# Antibody recognition of an mRNA interferase

The target is an mRNA interferase from Bacillales, a type of enzyme that cleaves messenger RNA. The binder is an antibody Fv.

Target sequence: MKRGDVYLADLSPVKGSEQGGKRPVVIIQNNTGNKYSPTVIVAAITGKINKAKIPTHVEIDADTYHLDMDSVILLEQIRTIDKKRLLERLTNLSEEKMKEVDNALAISVDLHPLT

Starting design: VH: QVQLQESGPGLVKPSETLSLTCTVSGGVVDYPYRRWGWIRQPPGKGLEWIGSILASGKTDYNPSLKSRVTISVDTSKNQFSLKMNSMTAADTAVYYCARILNIRSKALGGRISVYFLYWGQGTLVTVSS VL: QSALTQPPSVSGAPGQRVAISCTGSSANFGGSIIVHWYQQLPRTAPKLLIYGNNKRPSGVPDRFSGSQSGTSASLVITGLQPEDEADYFCQSFVSSLNVIVFGTGTKVTVL

Binder residues carry the prefix H: or L: for the heavy or light chain and are numbered sequentially along each chain. Residues without a prefix belong to the target, so H66 is a target histidine.

The site combines strand residues, including L8, K22, L87 and E88, with an acidic loop region around D63, H66 and D68. In the starting design, CDR-H1 covers the strands and reaches D68 and M69, while CDR-H3 lies along the loop. All structures are computed, and each outcome reflects how a structure prediction model rates the interface rather than any measurement. Each variant is made from the best design so far, the incumbent, and compared with it.

1. H:D30L + H:R99Y is less likely to bind than the starting design, by the model. H:D30 in CDR-H1 forms a salt bridge with K22, and H:R99 in CDR-H3 forms another with D68. Neutral side chains can make neither, and the model finds no reliable placement for the variant. Lost charge pairing is a plausible cause, though the two changes cannot be judged separately. The starting design remains the incumbent.

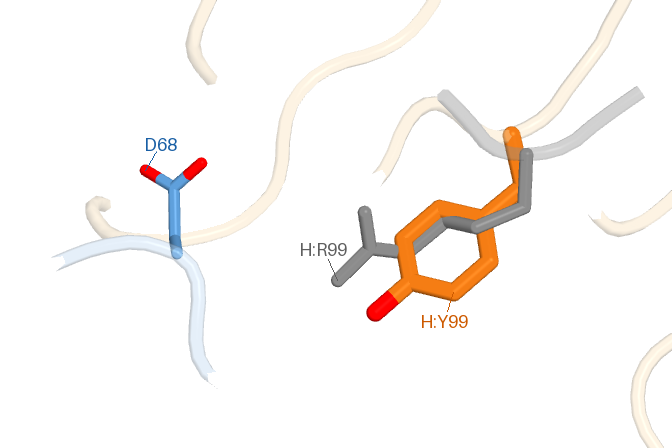
H:R99Y is shown beside D68, with the old side chain in gray, the new one in orange and the target residue in blue. Each close-up shows one of several predicted models, with close polar atoms joined by dashes; a bond that most other predictions lack is treated as absent in the text.

2. H:Y115R makes binding far more likely, by the model. The CDR-H3 tyrosine packs against H66 and hydrogen-bonds to it. Arginine keeps a hydrogen bond to H66 and adds both a salt bridge to D63 and a hydrogen bond to its backbone. A long, positive side chain with several donors appears well suited to this acidic loop. Elsewhere, H:S105 gains a hydrogen bond to D61, H:I103 packs against A62 and H:Y33 against D68, while H:R34 loses its salt bridge to D68. The variant becomes the incumbent.

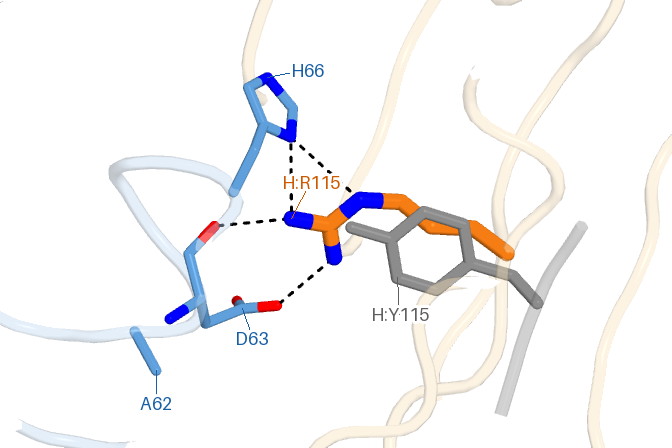
H:Y115R is shown with target residues A62, D63 and H66.

3. With H:N102R + H:A107S, the model rates binding as more likely. Both positions lie in CDR-H3. Residue H:102 only grazes D68, whether asparagine or arginine. At H:107, alanine just reaches D61, whereas serine hydrogen-bonds to it. That bond is the visible gain, but extra positive charge near an acidic surface could also help. Both changes are carried forward.

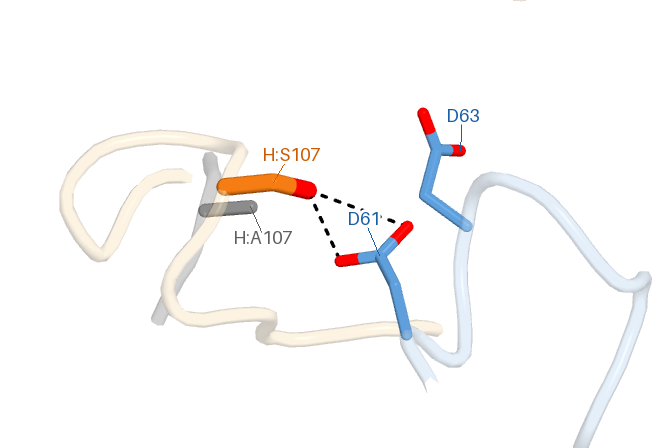
H:A107S is shown with target residues D61 and D63.

4. H:R115L leaves the antibody far less likely to bind, by the model. Leucine has neither a charge nor a side-chain donor to replace the arginine's bonds to D63 and H66, and no dependable binding arrangement emerges. Hydrophobic bulk seems a poor substitute at this polar spot, and the arginine stays.

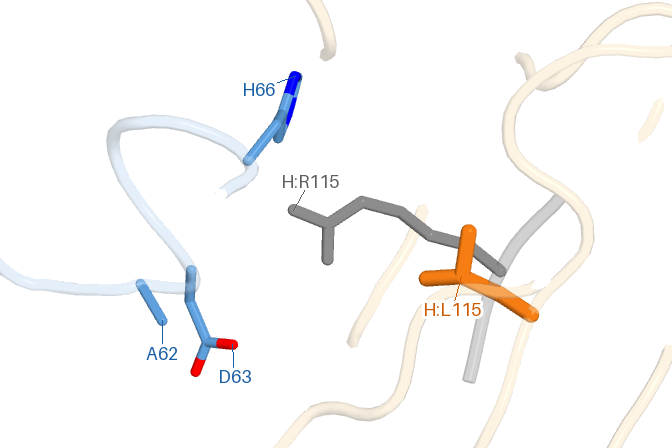
H:R115L is shown with target residues A62, D63 and H66.

5. H:R35Y + H:R102N is about as likely to bind as the incumbent, by the model. Position H:35 in CDR-H1 makes no lasting contact with either side chain, and H:102 still only brushes D68. Since restoring the asparagine has no evident cost, the serine may account for the gain in variant 3, although the accompanying H:R35Y leaves this uncertain. Neither change is kept.

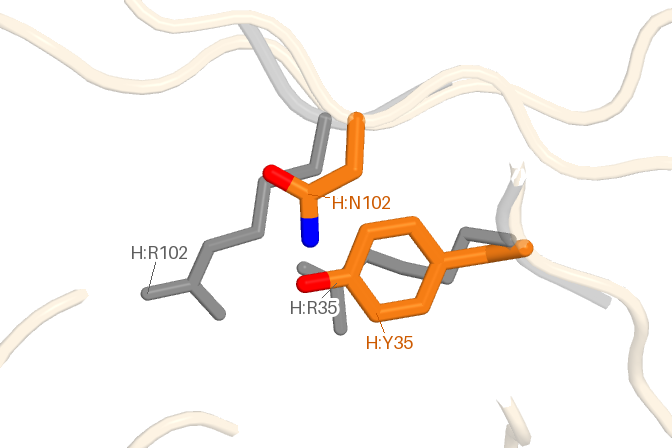
H:R102N and H:R35Y are shown, with no target residue near enough to be drawn.

6. For H:Y33R + H:R104N, the predicted likelihood of binding is essentially unchanged. Arginine at H:33 in CDR-H1 packs against D68 and M69 as tyrosine does, without forming a salt bridge. In CDR-H3, H:104 loses its faint contact with D70, while H:L101 gains packing against L67. Placing a positive charge near an aspartate does not guarantee an ion pair. The incumbent stands.

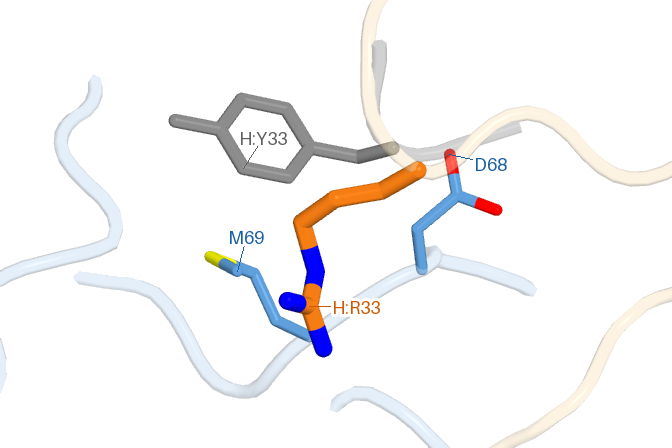
H:Y33R is shown with target residues D68 and M69.

7. The model finds H:Y33N + H:R115T far less likely to bind. Asparagine offers less surface than the tyrosine lying against D68 and M69, and threonine is short and uncharged where arginine spans D63 and H66. The complex cannot be placed with confidence. In light of variant 4, losing the arginine could be explanation enough, so little can be concluded about H:33. Both changes are discarded.

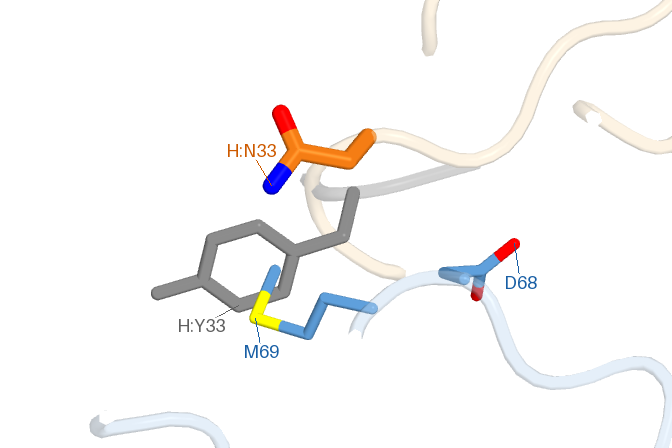
H:Y33N is shown with target residues D68 and M69.

8. H:L101Y + H:I103S is much less likely to bind, by the model. In the incumbent's CDR-H3, H:L101 packs against H66 and D68, and H:I103 against A62. The tyrosine packs against H66 and L67 and hydrogen-bonds to the backbone of A62, D63 and L67, while the serine only skims the loop. The new bonds may fail to repay the loss of snug nonpolar packing, but the contacts do not settle which change is responsible. Neither is retained.

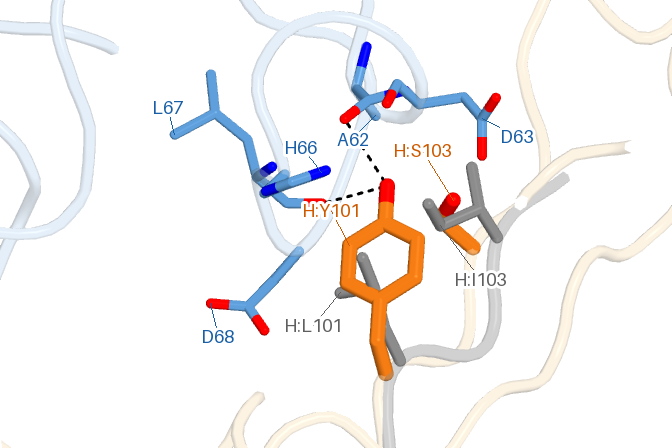
H:L101Y and H:I103S are shown with target residues A62, D63, H66, L67 and D68.

9. H:S107F leaves the modelled likelihood of binding about where it was. Phenylalanine gives up the serine's hydrogen bond to D61 and instead lies against D61 and D70, while H:S113 gains a hydrogen bond to D63. These gains may offset the loss. The position evidently has room for a large ring, and its bond to D61 is replaceable. Serine stays in the incumbent.

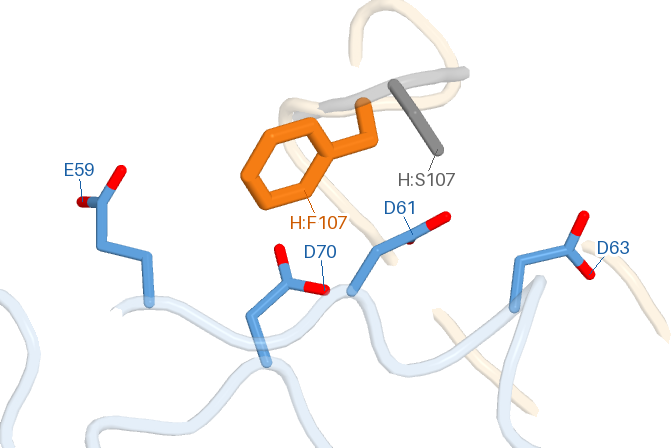
H:S107F is shown with target residues E59, D61, D63 and D70.

10. Binding is less likely with H:L101I + H:S107T, by the model. Isoleucine still packs against H66 but loses the leucine's contact with D68. Threonine preserves the hydrogen bond to D61 and adds packing there. Because H:107 tolerates even phenylalanine, the altered branching at H:101 is the likelier cause, though it is not tested alone. The pair is set aside.

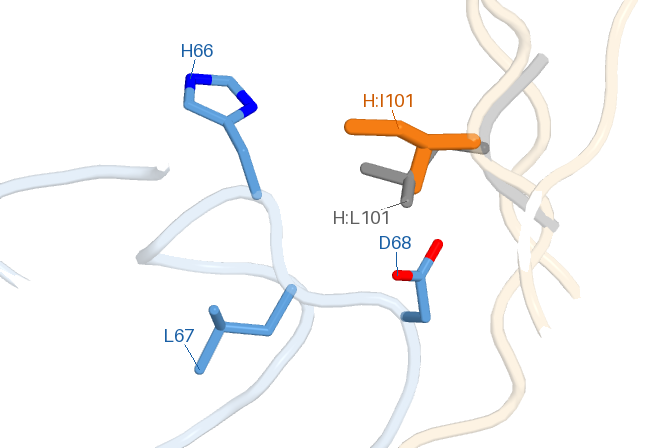
H:L101I is shown with target residues H66, L67 and D68.

11. H:R115P is far less likely to bind, according to the model. Proline holds no stable contact with the target, so this position's bonds to D63 and H66 disappear. Its ring also restricts the backbone and may disturb the shape of CDR-H3. The incumbent keeps its arginine.

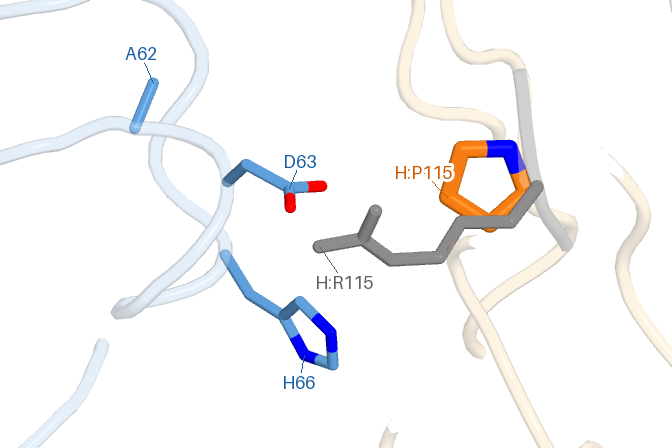
H:R115P is shown with target residues A62, D63 and H66.

12. H:R99W + H:L101H makes binding much less likely, by the model. Tryptophan forfeits the salt bridge to D68 and makes only glancing contact with E88, and the framework residue H:V2 loses its packing against E88. Histidine at H:101 packs against H66 and L67 and hydrogen-bonds to the L67 backbone, but no longer packs against D68. Both changes thus give up contact with D68, which may explain the decline, though their shares are unknown. Neither is carried forward.

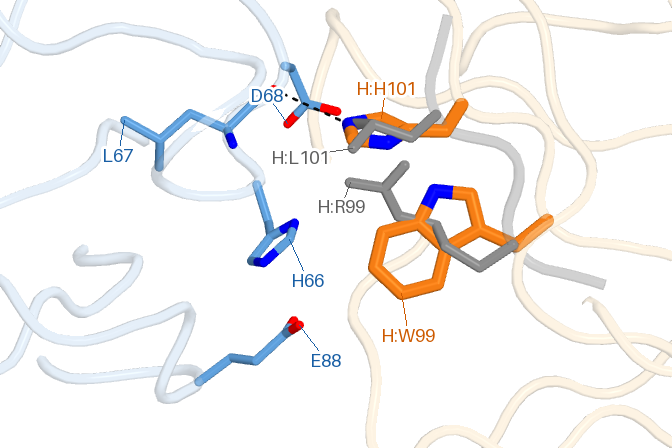
H:L101H and H:R99W are shown with target residues H66, L67, D68 and E88.

13. By the model, H:R115K is less likely to bind. Lysine retains the salt bridge to D63 and the hydrogen bond to H66, and also packs against H66, but lacks the bond to the D63 backbone. The decline is smaller than with leucine or proline. This suggests that positive charge supplies part of the benefit, while arginine's broad guanidinium group adds to it by reaching more partners at once. Arginine is retained.

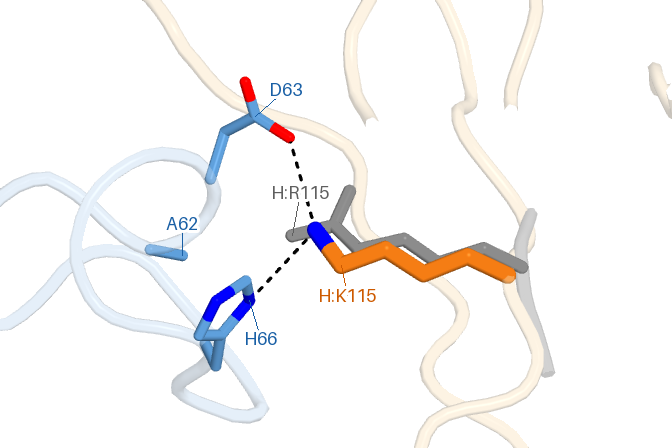
H:R115K is shown with target residues A62, D63 and H66.

14. L:P57Q is more likely to bind, by the model. The proline in CDR-L2 has no persistent contact with the target. Glutamine, longer and tipped with an amide, forms a hydrogen bond to H66. The gain probably comes from giving this histidine an additional polar partner from the light chain. The variant becomes the incumbent.

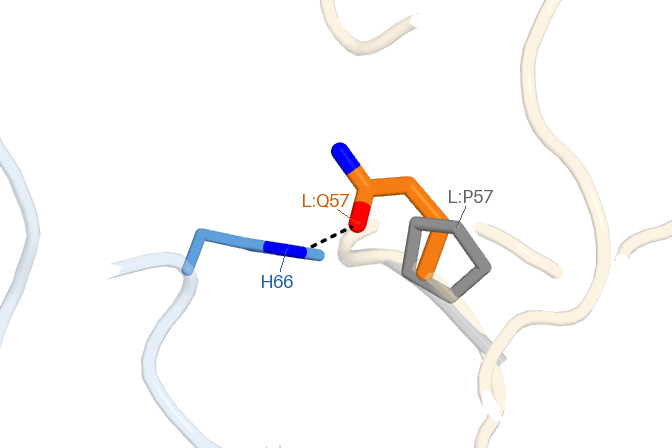
L:P57Q is shown with target residue H66.

15. H:P32I is neither clearly more nor clearly less likely to bind, by the model. Although its CDR-H1 neighbors touch the target, H:32 makes no sustained contact as either proline or isoleucine. The new hydrophobic side chain seems to have nothing on the target to pack against, and it is not adopted.

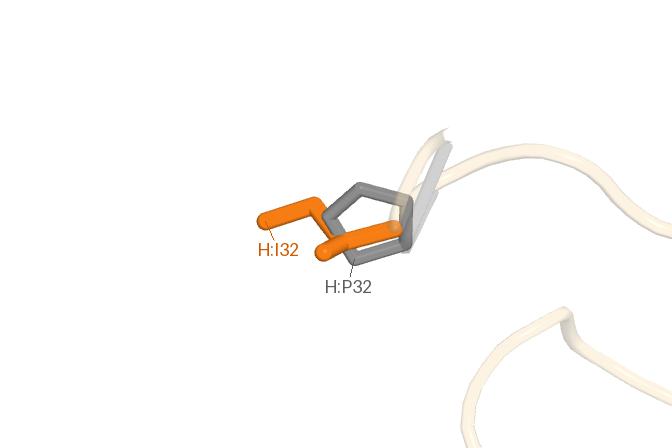
H:P32I is shown, with no target residue within drawing range.

16. With H:K106R, the model sees about the same likelihood of binding. This CDR-H3 residue hydrogen-bonds to D70 through its own backbone, and arginine preserves that bond. Exchanging one positive side chain for another presumably matters little when the main chain makes the contact. Lysine stays.

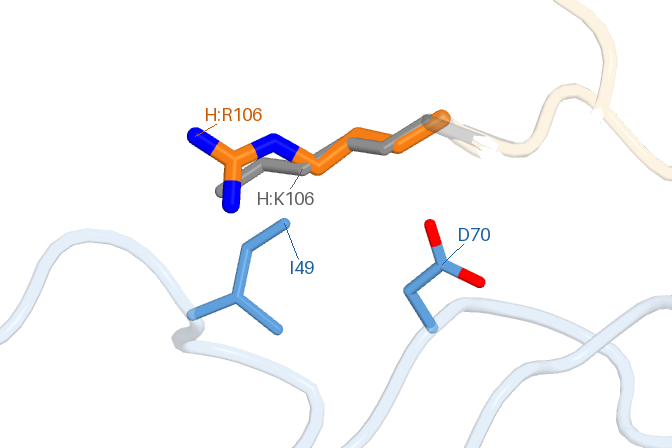
H:K106R is shown with target residues I49 and D70.

The best design overall is variant 14, which carries H:N102R + H:A107S + H:Y115R + L:P57Q. Its interface is confidently predicted, and by the model it is far more likely to bind than the starting design.

Final design: VH: QVQLQESGPGLVKPSETLSLTCTVSGGVVDYPYRRWGWIRQPPGKGLEWIGSILASGKTDYNPSLKSRVTISVDTSKNQFSLKMNSMTAADTAVYYCARILRIRSKSLGGRISVRFLYWGQGTLVTVSS VL: QSALTQPPSVSGAPGQRVAISCTGSSANFGGSIIVHWYQQLPRTAPKLLIYGNNKRQSGVPDRFSGSQSGTSASLVITGLQPEDEADYFCQSFVSSLNVIVFGTGTKVTVL

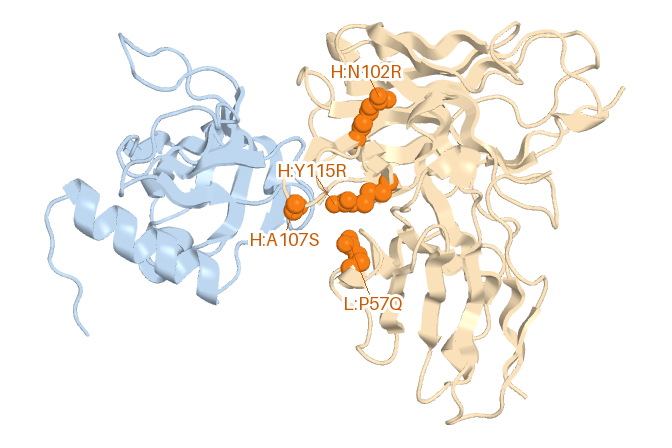
The whole final complex is shown with the target in pale blue, the binder in pale orange and the side chains that differ from the start as orange spheres.

The predictions favor a binder that meets the acidic loop with well-placed positive charges and hydrogen-bonding groups. The clearest preference is for arginine at H:115, joining D63 and H66, with glutamine at L:57 as a further partner for H66. Around them, L:K55 pairs with D63, L:Y51 packs against T64 and H66, and H:L117 rests on H66. Serine at H:107 suits D61, although phenylalanine does about as well.

Evidence from paired changes supports keeping leucine at H:101 against H66, isoleucine at H:103 against A62, and the salt bridges from H:R99 to D68 and H:D30 to K22. On the strands, H:V28 and H:Y31 provide nonpolar cover for L8 and H:R34 pairs with E88, though none of these is varied.

The predictions argue against short or nonpolar side chains at H:115, and even lysine falls short there. They also caution against removing salt bridges or trading fitted aliphatic packing for extra hydrogen bonds. The changes tried at H:32, H:35, H:104 and H:106, where side chains have little contact with the target, bring no predicted advantage.